User: The target is archaeal translation initiation factor 1A 2.

Target sequence: MANYRSTIRHRNSGSRKSVSGDTHEVTRVRTPQKDRNEVLATVLNLLGSKRVTLQCMDGVVRMGRIPGSKKKRMWIREGDIVIANPWEIQDSKADVTWKYTRPQVEWLERKGYLN

Starting nanobody, numbered sequentially along the chain: DVQLVESGGGLVQAGGSLRLSCAASGFTFDDFSDYWGRQAPGKGREWVSGINDDGSVKAYAKSVKGRFTISRDNAKNTLYLQMNNLKPEDTALYYCARGNRESPDGFYWGQGTQVTVSS

Modelled complex:
């Protein structure tokens, strides 16, 4: 005994969608903190064993290490923008502590962090 | 034997352009990240730009981004740096380097080519 008419009533479309789903989704982007020795970097190559080559914005090329001890699984690809923490004793190496999404990278570009 | 040889440097007025080349020999093709670095008189060496092995990823120091373009031609085993809108601050000896896949501390270096930008 189905009432076929009630099942075809379309969704309530009276609410205006925030069409573009826009700027609110990218309103807070983590920036590198100088007091924590953080630098922005581009991943040039994946080296295996959770190691990457980093071209850092401070002008230093570093071998980055992805910490694997926690639940953190950074799916890092060549071309990604990351935050790196250089090692105090060996400045040619760094830990990778944050990976940006594409919308966040676009935000960084617009704000001049990558220029 | 492994060798990197830079060319294309010279004297140019501010606002001008130069294209540097780095010819590599004694390596197998691809599988290397390549870099340009520079050293100005009285200053330490700084990395200017890097490029991954297939050229799909490029990175630049903030001071040159938007003005310099790195590229590579793996068939010719040659690295390039197109330098536009040159400034006196860009005056330096420019080096190419080819990275070791195991460590950024293991580089092969060229001898360098001088770029002098007059005001």
């Amino acid at each position: 005994m189905a009432n076929y008419r009630s099942t075809i009533r379309h969704r309530n479309s009276g609410s205006r969608k925030s069409v573009s789903g826009d700027t609110h989704e990218v309103t807070r982007v983590r920036t590198p903190q100088k007091d924590r020795n953080e630098v922005l970097a581009t991943v040039l190559n994946l080296l295996g064993s959770k190691r990457v080559t980093l071209q850092c914005m401070d002008g230093v090329v570093r071998m980055g290490r992805i910490p694997g001890s926690k639940k953190k699984r950074m799916w890092i690809r060549e071309g990604d923008i990351v935050i790196a923490n250089p090692w105090e004793i060996q400045d040619s190496k760094a830990d990778v502590t944050w990976k940006y999404t594409r919308p966040q990278v676009e935000w960084l570009e617009r704000k001049g962090y990558l220029n | 034997d492994v060798q990197l040889v830079e060319s294309g440097g010279g004297l140019v007025q501010a606002g001008g352009s130069l294209r540097l080349s780095c010819a590599a020999s004694g390596f197998t093709f691809d599988d290397f990240s390549d870099y340009w670095g520079r050293q100005a008189p009285g200053k330490g060496r700084e990395w200017v730009s890097g490029i991954n092995d297939d050229g799909s990823v490029k990175a630049y120091a903030k001071s040159v981004k938007g003005r310099f373009t790195i590229s590579r031609d793996n068939a010719k085993n040659t690295l390039y740096l197109q330098m536009n809108n040159l400034k006196p601050e860009d005056t330096a000896l420019y080096y190419c380097a080819r990275g070791n896949r195991e460590s950024p501390d293991g580089f092969y270096w060229g001898q360098g080519t001088q770029v002098t930008v007059s005001s």

Advisor: All structures and binding outcomes here are computed predictions, not assay measurements.

User: Does the binder mutation Ser33→Asn do anything to binding at all?

Advisor: Yes, it greatly weakens predicted binding. Ser33, in CDR1, hydrogen-bonds to the target's Asn45. Asparagine can make such bonds too, but this design has no reliable pose to show what goes amiss. The starting design remains the incumbent, the best so far.

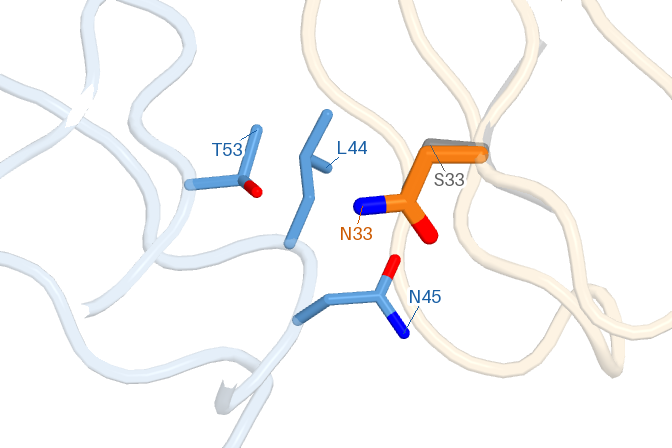
Ser33→Asn overlaid on the earlier pose, with the old side chain gray, the new one orange, and target Leu44, Asn45 and Thr53 blue. The close-ups each come from a single predicted structure, whose polar contacts are dashed; the text follows the consensus of the predictions, so the two can differ.

User: Is Ser33→Gln/Ala59→Thr harmful or helpful to the complex?

Advisor: Very harmful, by prediction, with no clear placement on the target. Besides changing Ser33, it enlarges CDR2's Ala59, which rests against target Thr42 and Gln55. Branched threonine might crowd them, but either mutation could be responsible.

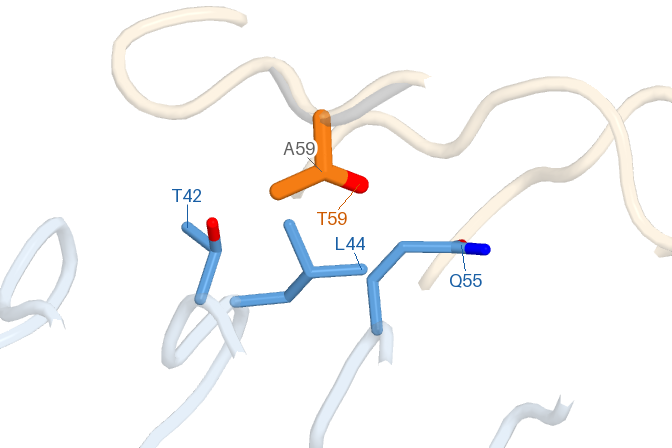
Ala59→Thr overlaid on the earlier pose, with target Thr42, Leu44 and Gln55.

User: Can you tell me how binding shifts, if at all, with Asp105→Gly?

Advisor: Predicted binding shifts downward. Asp105, in CDR3, hydrogen-bonds to Ser92 in a target loop. Glycine removes the side chain and may loosen CDR3, which could explain why the pose becomes uncertain.

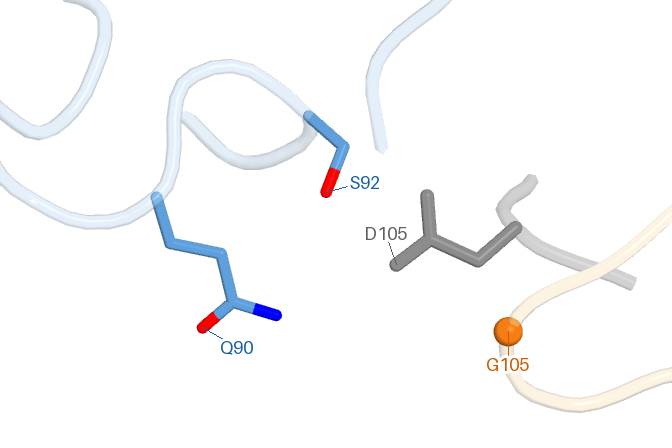
Asp105→Gly overlaid on the earlier pose, with target Gln90 and Ser92.

User: Does Val57→Phe affect binding?

Advisor: Yes, modelled binding weakens sharply. Val57, in CDR2, nestles against target Leu44, Glu78 and Gly79. No dependable pose emerges with phenylalanine, whose ring may be too large for that space.

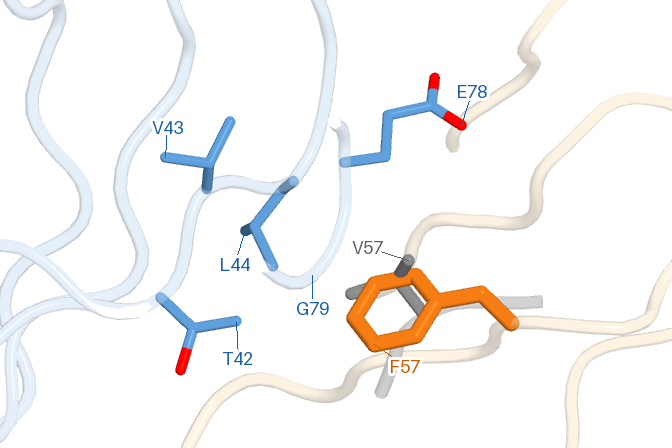
Val57→Phe with target Thr42, Val43, Leu44, Glu78 and Gly79.

User: Does Glu102→Arg/Pro104→Arg help or harm?

Advisor: It is predicted to do considerable harm. In CDR3, Glu102 has no persistent target contact, while Pro104 lies against target Met63. The double mutant cannot be placed reliably, and the effects of added positive charge and the lost proline ring cannot be separated.

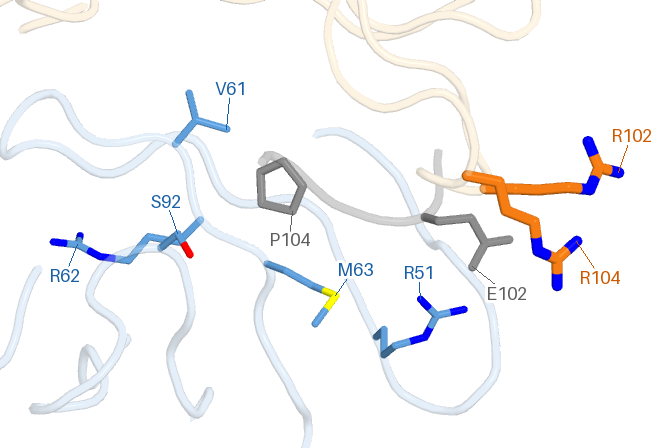
Glu102→Arg/Pro104→Arg overlaid on the earlier pose, with target Arg51, Val61, Arg62, Met63 and Ser92.

User: How does binding shift, if at all, with Asn52→Met?

Advisor: Far downward, in the prediction. CDR2's Asn52 touches target Leu44 and hydrogen-bonds to both its backbone and target Glu78. Methionine's side chain cannot donate hydrogen bonds, a plausible reason this design finds no convincing pose.

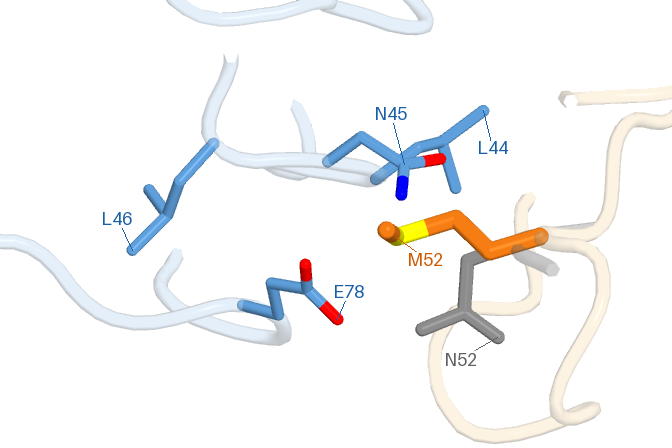
Asn52→Met overlaid on the earlier pose, with target Leu44, Asn45, Leu46 and Glu78.

User: Does Pro104→Leu/Asp105→Gly make any difference?

Advisor: Yes, expected binding is much weaker, and the pose is unresolved. The binder's partners for target Met63 and Ser92 both change. The drop exceeds that of Asp105→Gly alone, perhaps because removing proline beside a new glycine leaves the loop too flexible.

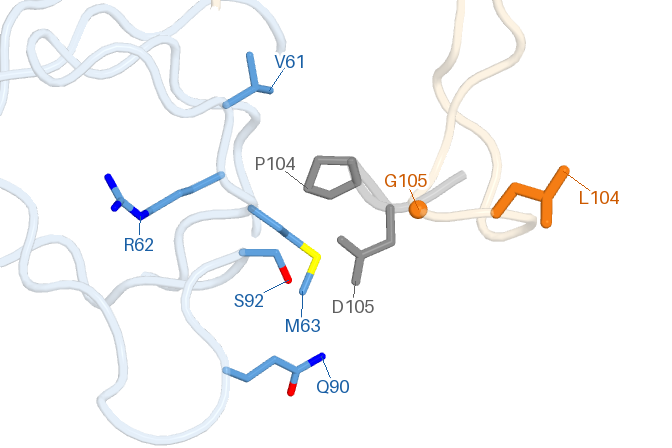
Pro104→Leu/Asp105→Gly overlaid on the earlier pose, with target Val61, Arg62, Met63, Gln90 and Ser92.

User: Is Ser33→Asp/Pro104→Glu helpful or harmful?

Advisor: Strongly harmful, as modelled. Acidic side chains replace the serine bonded to target Asn45 and the proline against target Met63. Burying unpaired charge is generally costly, though without a trustworthy pose neither mutation can be singled out.

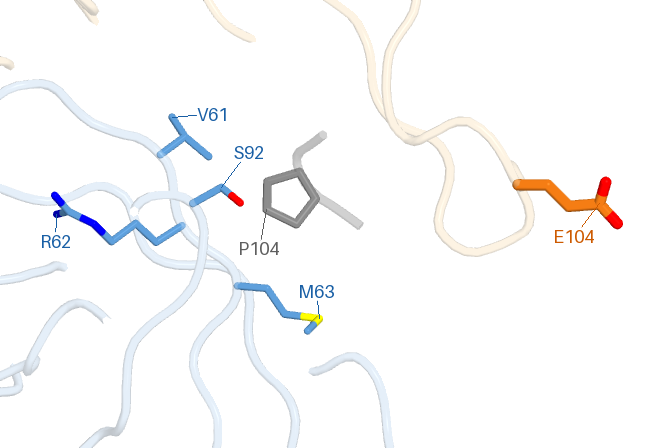
Pro104→Glu overlaid on the earlier pose, with target Val61, Arg62, Met63 and Ser92.

User: Which way, if either, does Gly50→Ala move binding?

Advisor: Sharply upward, by prediction, making this design the incumbent. Gly50, in CDR2, hydrogen-bonds through its backbone to target Gln55; alanine instead packs against Leu44 and Gln55. The pose shifts, and the binder's framework Trp47 leaves target Val61 while gaining packing and a hydrogen bond with Gln55. The added methyl may fill a small gap against the target's strands.

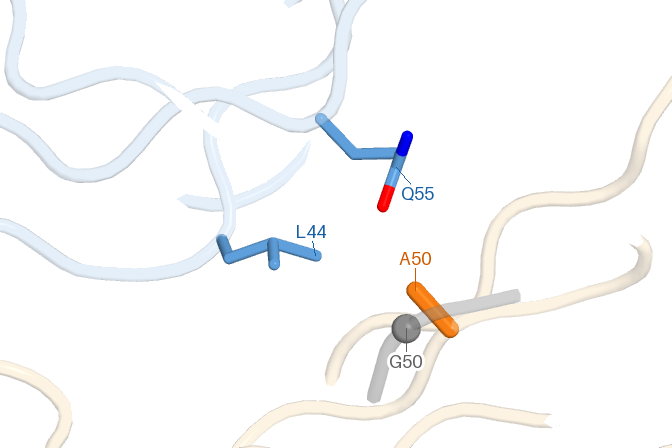
Gly50→Ala with target Leu44 and Gln55.

User: With Ala50 carried forward, does Ser33→Asn/Gly99→Ser do anything?

Advisor: Yes, it strengthens predicted binding, and both mutations join the incumbent. Asn33 keeps the hydrogen bond to target Asn45, while CDR3 position 99 has no steady contact before or after. Binder Trp47 moves its hydrogen bond from target Gln55 to the Met57 backbone. Since Ser33→Asn alone fares badly in the starting design, Ala50, Ser99 or both probably help accommodate it.

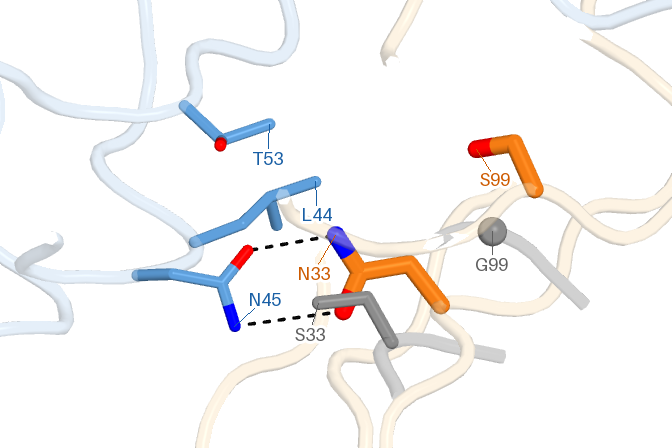
Ser33→Asn/Gly99→Ser with target Leu44, Asn45 and Thr53.

User: Is Asp105→Thr harmful or helpful to this complex?

Advisor: Very harmful, the prediction says, leaving the pose in doubt. In the incumbent, Asp105 rests against target Ser92. Threonine removes a charge and adds branching near the backbone, but that modest contact hardly explains so large a loss.

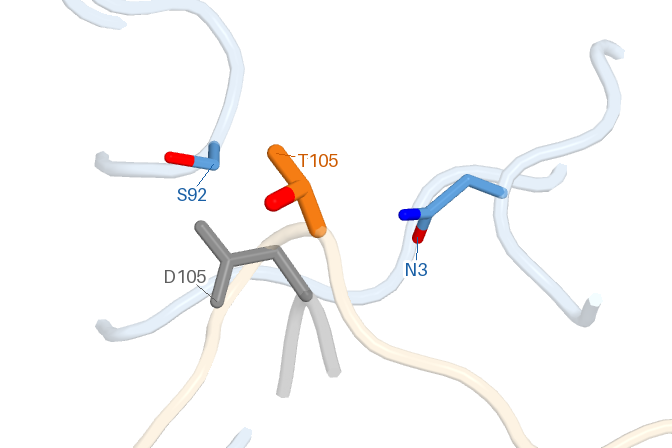
Asp105→Thr overlaid on the earlier pose, with target Asn3 and Ser92.

User: How does binding shift, if at all, with Asp105→Gly on this incumbent?

Advisor: Computed binding falls steeply. The side chain touching target Ser92 disappears, and no firm pose remains. With both glycine and threonine faring poorly, aspartate's charge or shape may support the loop's bound conformation.

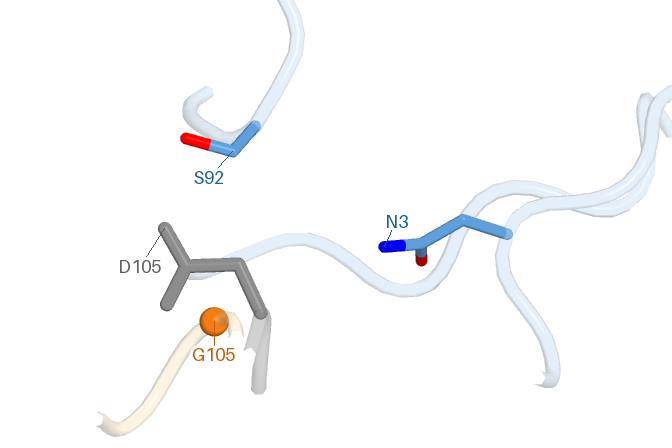
Asp105→Gly overlaid on the earlier pose, with target Asn3 and Ser92.

User: Does Tyr35→Asn/Val57→Tyr change binding at all?

Advisor: Yes, it is predicted to weaken it greatly, with no settled pose. CDR1's Tyr35 covers target Leu44 and Val61, while Val57 meets Leu44, Glu78 and Gly79. Asparagine may uncover the hydrophobic patch, the new tyrosine may crowd its neighbours, or both.

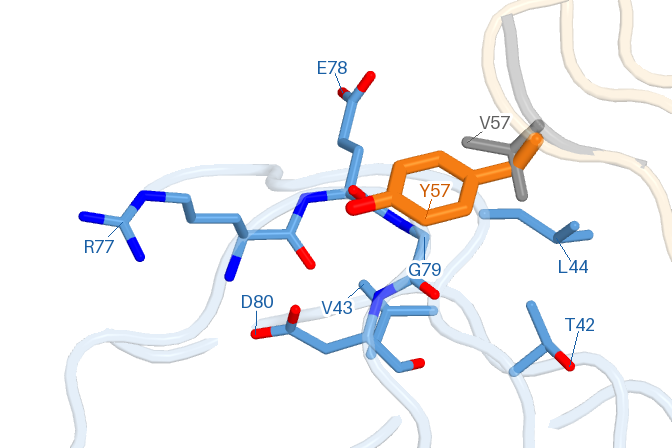
Val57→Tyr overlaid on the earlier pose, with target Thr42, Val43, Leu44, Arg77, Glu78, Gly79 and Asp80.

User: Does Tyr35→Pro/Phe107→Arg harm or help?

Advisor: It severely harms modelled binding, and the placement becomes unreliable. Tyr35 and CDR3's Phe107 both lean on target Val61, with Tyr35 also reaching Leu44. Both aromatic rings go, and proline may distort the binder's strand, so the cause is ambiguous.

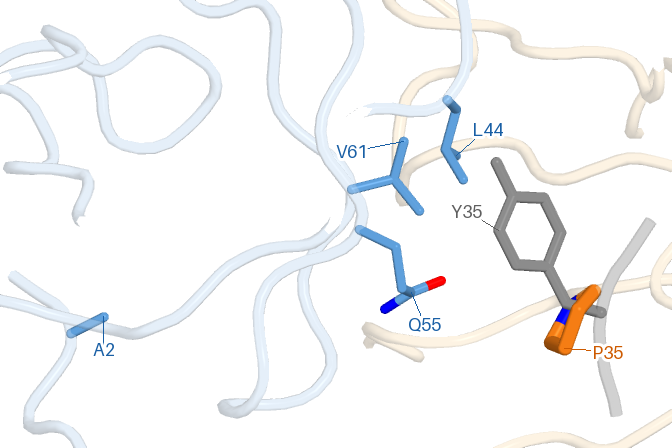
Tyr35→Pro with target Ala2, Leu44, Gln55 and Val61.

User: Can you say how binding shifts, if at all, with Val57→Lys?

Advisor: Far downward, as computed, with no credible pose. Lysine might seem suited to target Glu78, but valine also fits against Leu44 and Gly79. Together with the aromatic replacements, this suggests a site for a compact side chain.

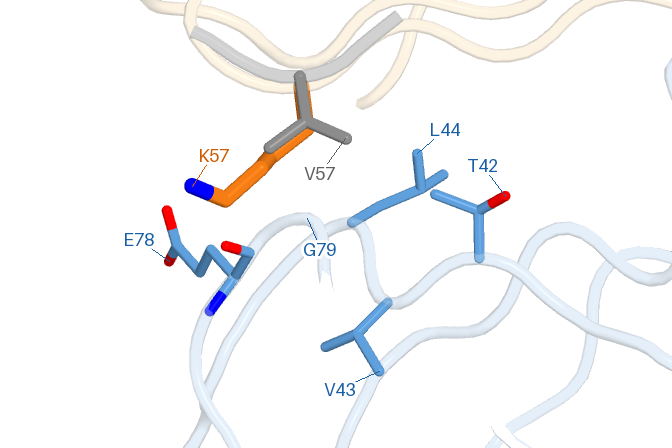
Val57→Lys overlaid on the earlier pose, with target Thr42, Val43, Leu44, Glu78 and Gly79.

User: Does Pro104→Leu alone do anything?

Advisor: Not really; it is predicted to be about neutral, so the incumbent keeps proline. Both nonpolar side chains contact target Thr53, Val61, Arg62 and Met63. Elsewhere, binder Glu102 gains a salt bridge with target Arg51 and binder Tyr35 loses contact with target Leu44, changes that may offset each other.

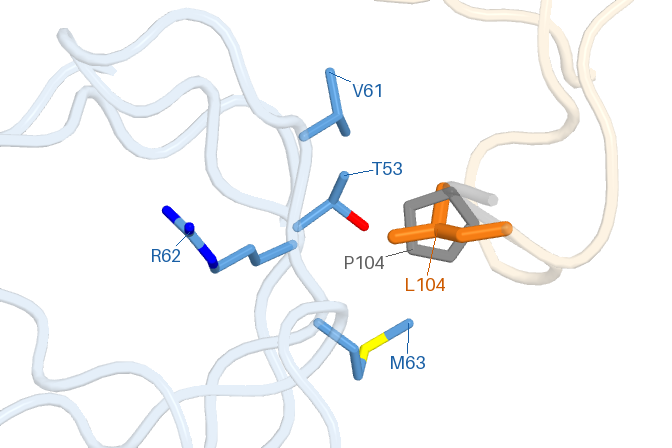
Pro104→Leu with target Thr53, Val61, Arg62 and Met63.

User: Is Arg101→His helpful or harmful?

Advisor: Very harmful to predicted binding. CDR3's Arg101 lies along target Asn45 and Leu47, with its backbone hydrogen-bonded to Thr53. The mutant adopts a different pose, where His101 touches target Asn85, Asp95 and Thr97, bonding to Asp95 and, through its backbone, to Arg36. Arginine's reach may help hold the original arrangement.

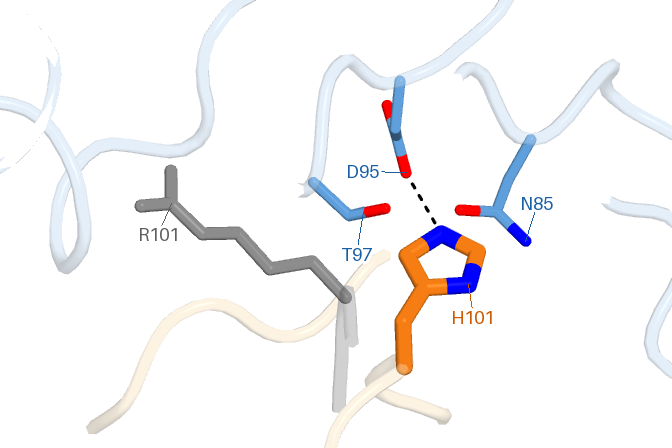
Arg101→His with the old binder overlaid on the new pose, beside target Asn85, Asp95 and Thr97.

User: How does binding move, if at all, with Phe29→Ser/Asp31→Asn?

Advisor: Upward, by prediction, and this design becomes the incumbent. Neither CDR1 position steadily contacts the target before or after, so the effect seems indirect. Binder Arg101 gains a hydrogen bond to the backbone of target Leu46, binder Trp47 switches its bond from Met57 back to Gln55, and binder Glu102 leaves Leu47. These changes do not reveal which mutation matters.

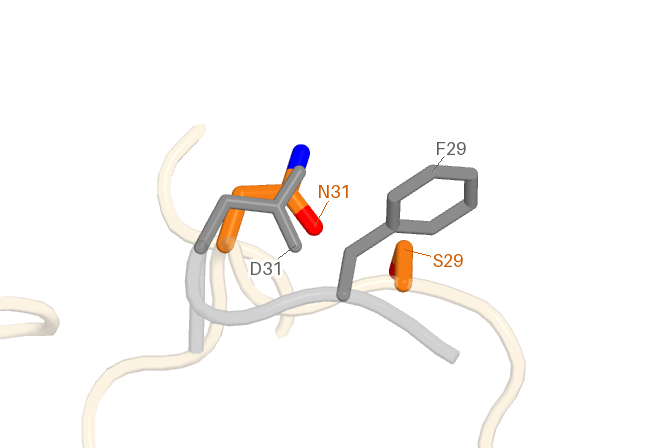
Phe29→Ser/Asp31→Asn, with no target residue close enough to draw.

User: Which design ranks best overall?

Advisor: The one carrying Phe29→Ser/Asp31→Asn/Ser33→Asn/Gly50→Ala/Gly99→Ser. It is predicted to bind far better than the start, with a confidently modelled interface.

Its sequence: DVQLVESGGGLVQAGGSLRLSCAASGFTSDNFNDYWGRQAPGKGREWVSAINDDGSVKAYAKSVKGRFTISRDNAKNTLYLQMNNLKPEDTALYYCARSNRESPDGFYWGQGTQVTVSS

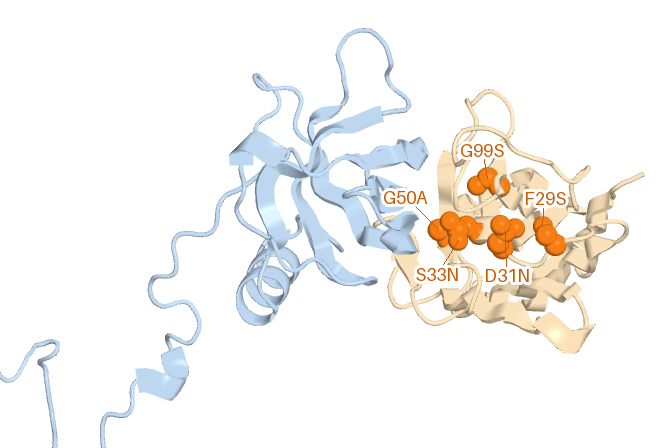
The whole final complex, with the target pale blue, the binder pale orange and side chains that differ from the start as orange spheres.

User: What does this target want from a binder?

Advisor: The predictions favor close nonpolar packing around target Leu44, Gln55 and Val61, supplied by small Ala50 and Ala59, compact Val57, and aromatic Tyr35, Trp47 and Phe107. Alanine over glycine at 50 is the clearest single gain.

Around that patch they favor hydrogen bonds: binder Asn33 and Asp53 to target Asn45, Asn52 to Glu78 and the Leu44 backbone, and the long Arg101 to the Leu46 backbone. Aspartate is preferred at binder position 105, while 104 accepts proline or, with Asp105 present, leucine. Framework Lys62 contacts the target's C-terminal end and Lys65 pairs with its Glu109, though neither is varied.

The predictions argue against long or bulky residues at 57, methionine at 52, histidine at 101 and glycine or threonine at 105. Charge at 104 and loss of the rings at 35 and 107 also look unfavorable, but only on the evidence of paired mutations. Position 33 depends on context, with asparagine favored here only alongside Ala50 and Ser99.